# Fitting a minibinder to a DprA winged helix domain

The surface this binder covers is mostly helical: a patch of nonpolar side chains bordered by polar and acidic ones, with a loop at one edge. It belongs to the DprA winged helix domain-containing protein of an Acidobacteriota bacterium, and the sequence shown may be just one domain. All structures and binding changes described here are predictions from a computational model, not observations.

Target sequence: MPPEADVMRRPQANFDALLQRIRTDYVETPGLRLTLAQAQRLWDLDRNACLVVLAALVDDHFLRREPDGRYVRAESSAASGSVA

Starting minibinder, 94 residues: PSERIKKLKTELYPIMFLLLNKFENLLNKLEEQEKGGEGGVRELEEEVESLVSQFMEILEEVRKRSAPEEVIEERFERLKKIIEEAIKELEELQ

The binder's first helix lies across target residues F15, A49, V52, V53, A55 and A56, reaching D59 at one end and the loop residue D46 at the other. Its second helix meets target N48, L51, V52 and A55. Each mutant is built from, and compared with, the best design so far, called the template.

## The second helix and the edge around target D46

What happens with V48->Q and M56->R, both in the binder's second helix?

V48 has no steady target contact, while M56 rests against target L51, V52 and A55. Computed binding goes down sharply, and the mutant cannot be placed on the target with confidence. A charge pushed into a nonpolar patch is a plausible cause, though the substitutions are not tested separately.

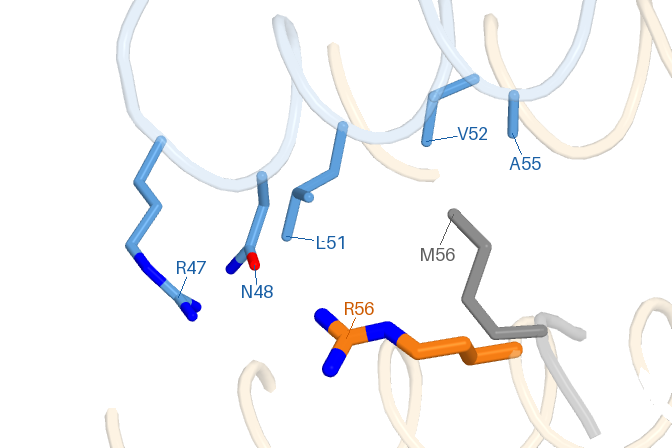
M56->R, laid onto the template's pose near target L51, V52 and A55, with the old side chain gray, the new one orange and target residues blue. Throughout, dashed lines are the polar contacts of just the one model drawn; the discussion ignores those that don't recur across predictions.

How does the binder respond to L20->H with V52->A?

L20, in the first helix, touches target N48, A49 and V52, and the binder's own V52, in the second, touches target N48. The predicted effect is strongly negative. H20 hydrogen-bonds to target D46 and still touches A49 but leaves N48 and V52, while binder A52 keeps its partner. The new bond may not repay the lost nonpolar contact, or the ring may fit poorly.

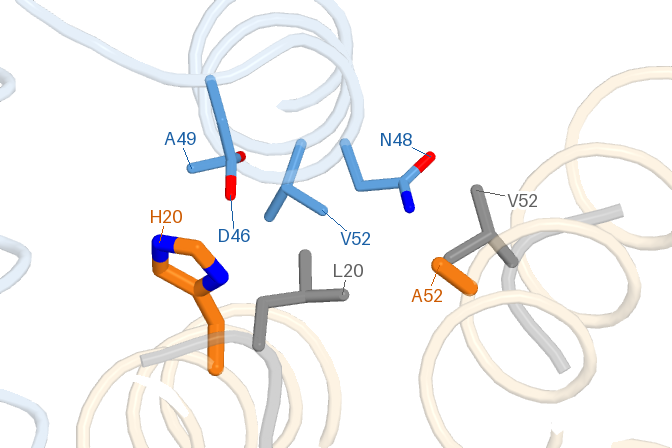
L20->H and V52->A beside target D46, N48, A49 and V52.

What about L20->D together with M56->Y?

Both original side chains lean on target V52, with L20 also covering N48 and A49, and M56 covering L51 and A55. Computed binding falls a long way. D20 hydrogen-bonds to target N48 but brings its negative charge close to target D46, and neither new residue reaches target V52. Binder E49 also loses its hydrogen bond to target N48. Charge repulsion and poorer nonpolar packing could both contribute.

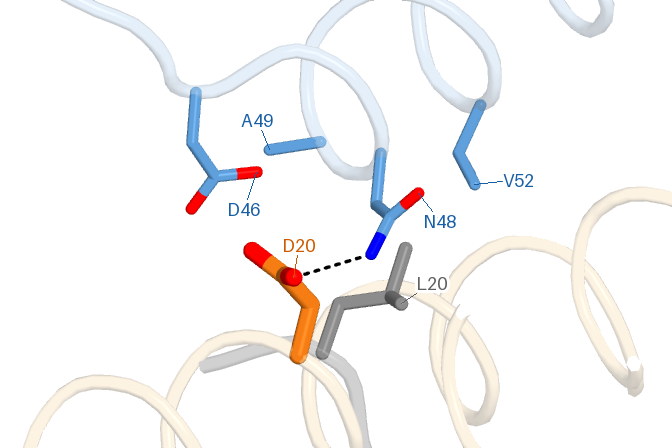
L20->D among target D46, N48, A49 and V52.

What do E24->N and A86->N do?

E24, in the first helix, sits against target D46, acid beside acid. A86, in the third helix, has no steady target contact. Computed binding goes up, and this mutant becomes the template. N24 hydrogen-bonds to target D46, while N86 stays off the interface. Trading repulsion for a hydrogen bond is the likeliest explanation, although neither substitution is tested alone.

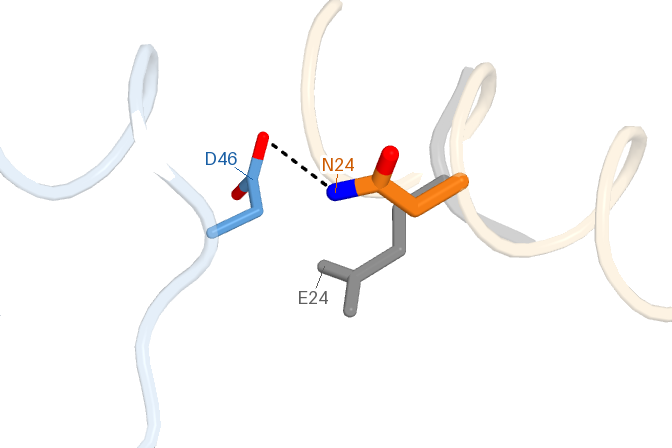
E24->N next to target D46.

And L20->N on its own?

The leucine being replaced is the one that lies on target N48, A49 and V52. The predicted effect is positive, so N20 joins N24 and N86 in the template. Asparagine gives up the leucine's nonpolar contacts and hydrogen-bonds to target D46 and N48, while binder E49 loses its bond to N48. A small neutral amide seems to suit this polar edge, offering hydrogen bond donors without aspartate's charge or histidine's bulk.

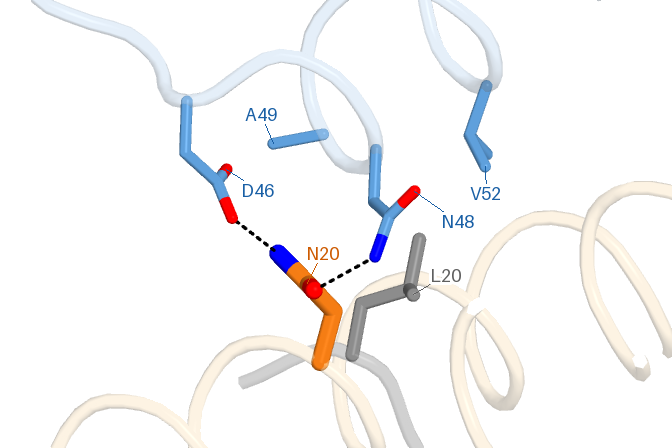
L20->N with target D46, N48, A49 and V52.

## The first helix across the nonpolar patch

What follows from P14->L with L18->A?

Binder P14 sits on target P11, Q12 and F15, and binder L18 touches target P11. Computed binding is essentially unchanged, and the template stays. L14 keeps target Q12 and F15, and A18 still reaches P11; nearby, binder F17 gains target N14 and loses A49. These small exchanges may roughly cancel.

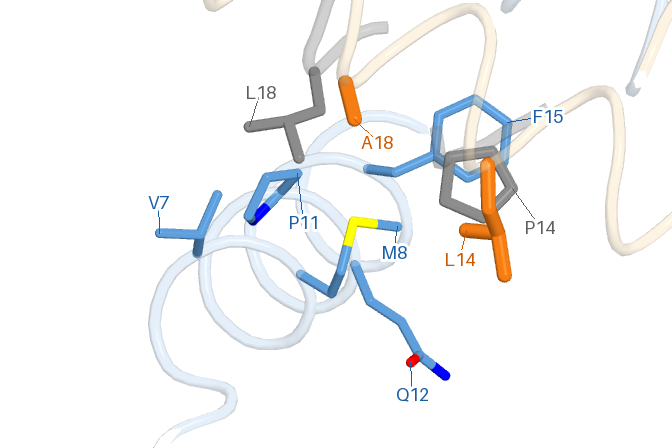
P14->L and L18->A near target P11, Q12 and F15.

How does Y13->V fare alongside L18->W?

Y13 lies against target F15, A55, A56 and D59, and hydrogen-bonds to D59 and the backbone of A55. Binder L18 touches only target P11. The predicted effect is large and negative, and no reliable bound arrangement emerges. Valine has neither tyrosine's reach nor its hydroxyl, which makes position 13 the main suspect, but the bulky tryptophan may share the blame.

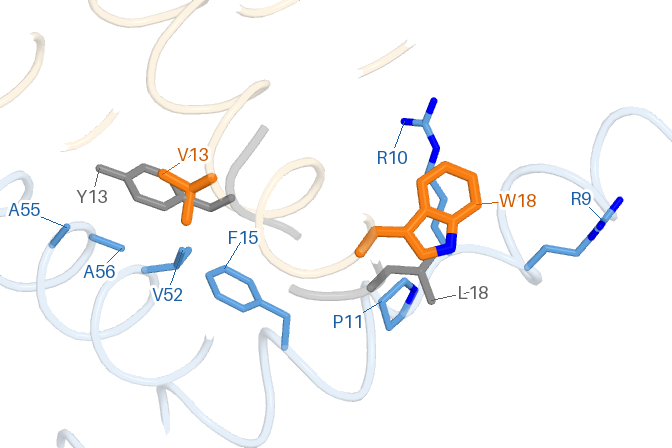
Y13->V and L18->W with target P11, F15, A55 and A56.

What does M16->F change?

M16 rests on target V52, within the nonpolar patch. Computed binding goes down steeply. F16 still touches that valine, and binder Y13 now touches it too, so the contacts do not explain the loss. Perhaps a rigid ring cannot settle where a flexible methionine does.

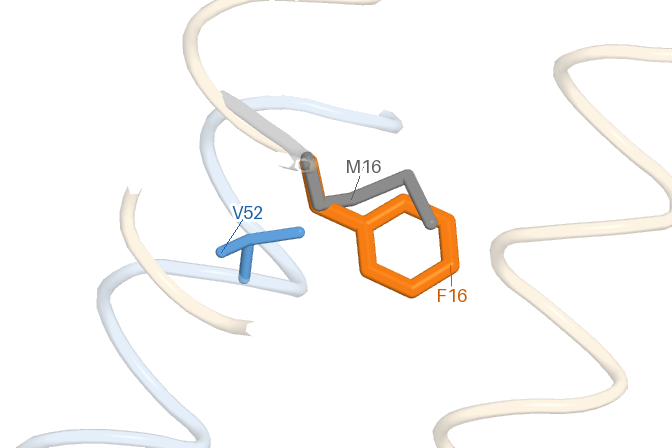
M16->F against target V52.

## The outer surface and the rims of the interface

What comes of G40->R and E47->Q in the second helix?

Neither original residue is in steady contact with the target. The predicted effect is neutral, and neither substitution is kept. R40 and Q47 also stay clear of the target, so the shift toward positive charge is probably too remote to matter.

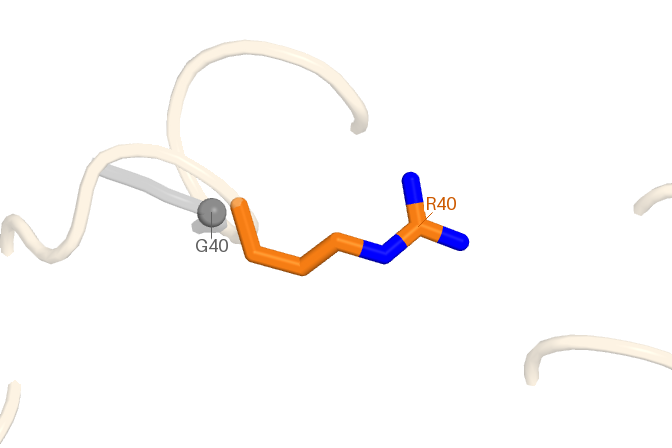
G40->R, with no target residue close enough to be drawn.

How does K22->M affect the complex?

K22 belongs to the first helix but has no lasting partner on the target. Computed binding holds level, and the template keeps its lysine. Methionine finds no partner either, suggesting that the charge here adds little to the interface.

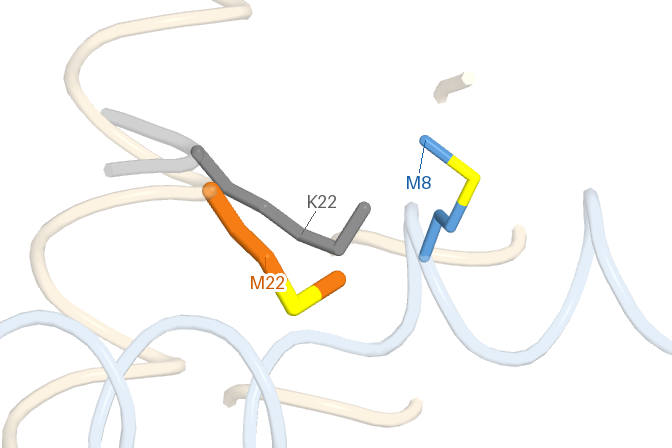
K22->M near target M8.

What if P14->L is paired with N21->Q?

P14 touches target P11, Q12 and F15, whereas N21, further along the same helix, makes no steady contact. There is no real change in computed binding, so the template stands. L14 covers the same target residues as the proline, and Q21 remains free. Leucine appears to be an adequate nonpolar stand-in.

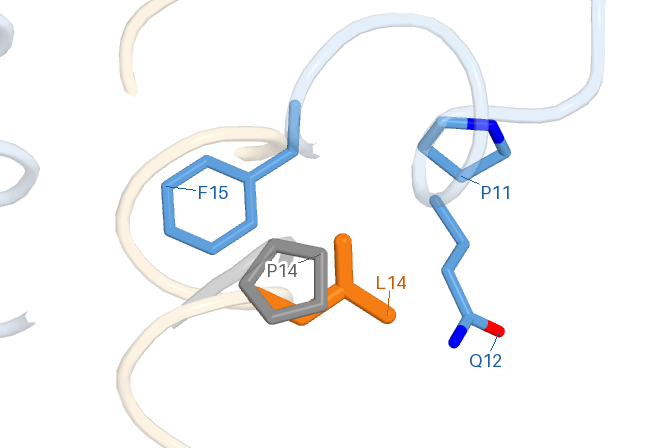
P14->L beside target P11, Q12 and F15.

Where do T10->S and N20->W lead?

T10, in the first helix, only grazes target Q12, while N20 hydrogen-bonds to target D46 and N48. Computed binding goes down by a wide margin. S10 has no steady contact. W20 keeps a bond to target D46 and spreads over D46, N48 and A49, but the bond to N48 is gone. As with histidine, a ring that bonds only to D46 seems a poor match, though both mutants carry a second substitution.

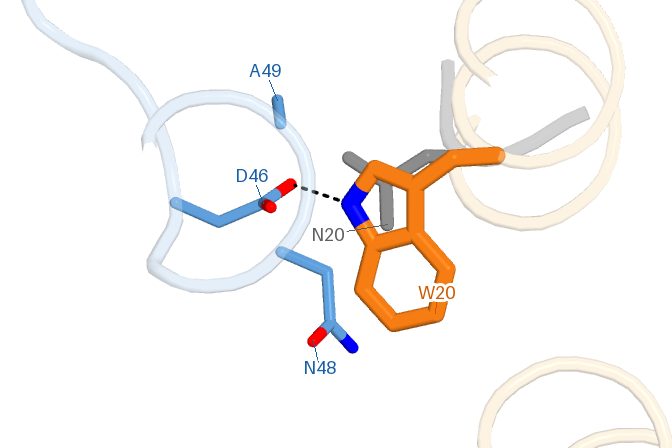
N20->W against target D46, N48 and A49.

What is the effect of L18->M?

Binder L18 meets target P11 at the rim of the site. The predicted effect is negligible, and leucine stays. M18 makes no steady contact with the target, which suggests that touching P11 from here is worth little.

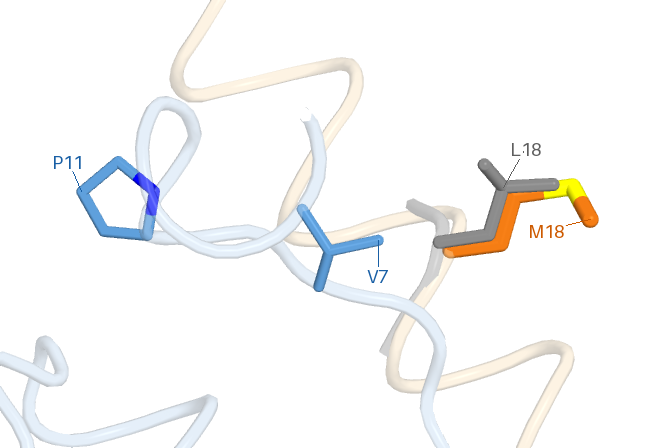
L18->M near target V7 and P11.

How about P14->A with V48->I?

P14 lies on target P11, Q12 and F15, and binder V48 now just brushes target N48. The predicted effect is negative. I48 makes the same glancing contact, while A14 keeps target P11 and Q12 but no longer reaches F15. Proline and leucine both reach that ring, so its loss is a reasonable explanation, although a cost from I48 cannot be excluded.

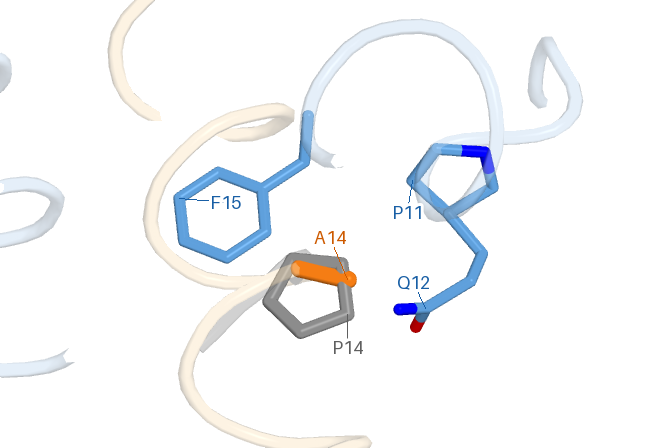
P14->A with target P11, Q12 and F15.

What does L18->A do by itself?

The binder's leucine has target P11 as its only partner. Computed binding stays about where it was, and the template is retained. Alanine still touches P11, so the rest of the leucine side chain appears dispensable.

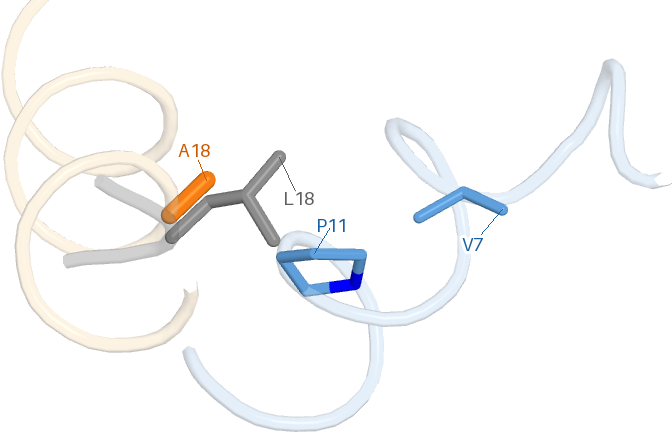
L18->A beside target V7 and P11.

What happens with I58->L?

I58 is in the second helix, without a steady target contact. The predicted effect is neutral, and the substitution is not carried forward. L58 also stays off the target. A salt bridge appears elsewhere, between binder E49 and target R47, with no evident benefit, perhaps because exposed charges are already well served by water.

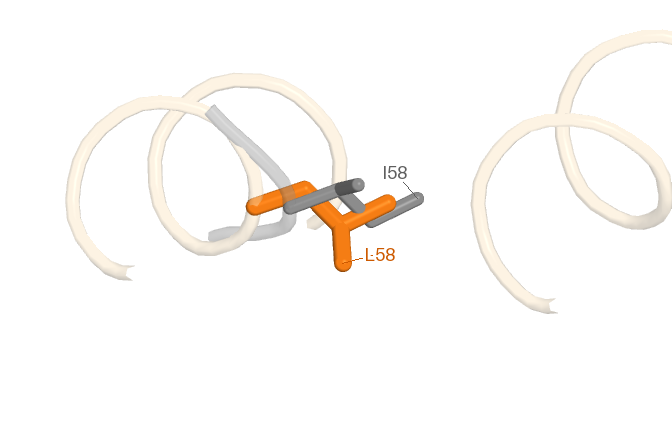
I58->L, with no target residue near enough to appear.

How does K22->R compare with the template?

The lysine has no regular contact with the target. Computed binding is much the same, so K22 remains. Arginine lightly brushes target M8 and R9, probably too loosely to add anything.

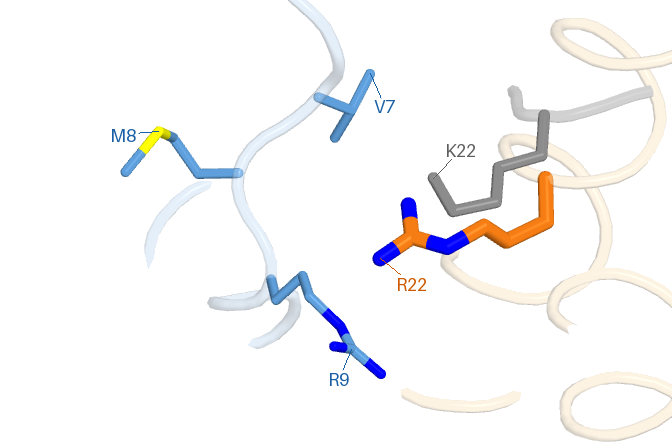
K22->R near target V7, M8 and R9.

What results from L18->Y?

Here a ring replaces the binder leucine that leans on target P11. Computed binding goes neither up nor down appreciably, leaving the template as it is. Y18 touches the same proline and gains no other partner, consistent with an open rim that accepts side chains of several sizes.

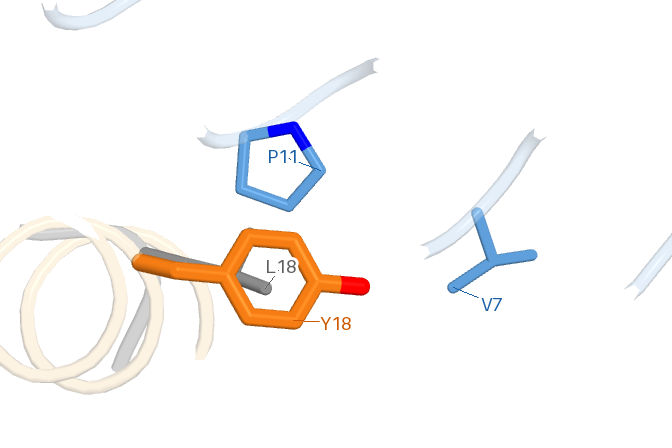
L18->Y next to target V7 and P11.

## The whole interface

The best design overall carries L20->N, E24->N and A86->N. Its computed binding is far above that of the starting design, and its interface is predicted with confidence.

Final sequence: PSERIKKLKTELYPIMFLLNNKFNNLLNKLEEQEKGGEGGVRELEEEVESLVSQFMEILEEVRKRSAPEEVIEERFERLKKIIEENIKELEELQ

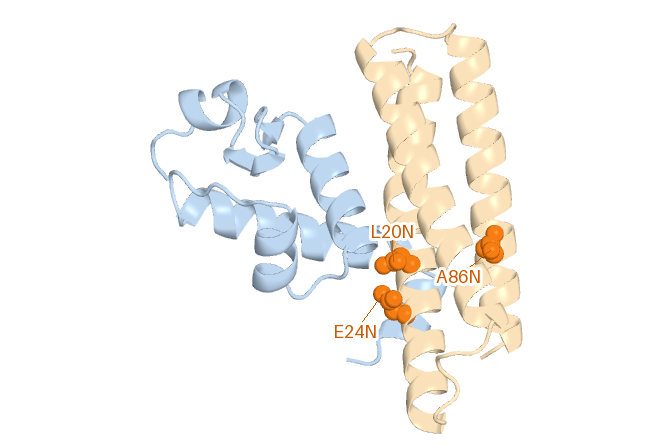
The whole final complex, with the target pale blue, the binder pale orange and the side chains that differ from the start as orange spheres.

The predictions favor a binder with a nonpolar center and neutral hydrogen-bonding groups at the loop edge. In the center, binder M16 rests on target V52, binder M56 on target L51, V52 and A55, and binder F17 on target F15, L18, A49 and V53. Binder Y13 combines ring contacts with hydrogen bonds to target A55 and D59, and binder K9 forms a salt bridge with D59. F17 and K9 are never varied, so their value is inferred from contacts alone.

At the loop edge, the predictions favor small neutral amides: asparagine at binder position 20, bonding to target D46 and N48, and probably asparagine at position 24, bonding to D46. Position 14 appears to need a side chain that reaches target F15, as proline and leucine do. Position 18 accepts alanine, methionine or tyrosine without gain, and the substitutions tried at 21, 22, 40, 47 and 58 make little predicted difference.

The clearest thing to avoid is phenylalanine at binder position 16. With less certainty, because the evidence comes from paired substitutions, the predictions also disfavor acids near target D46, aromatic rings at position 20, arginine or tyrosine in place of M56, and giving up the tyrosine at position 13.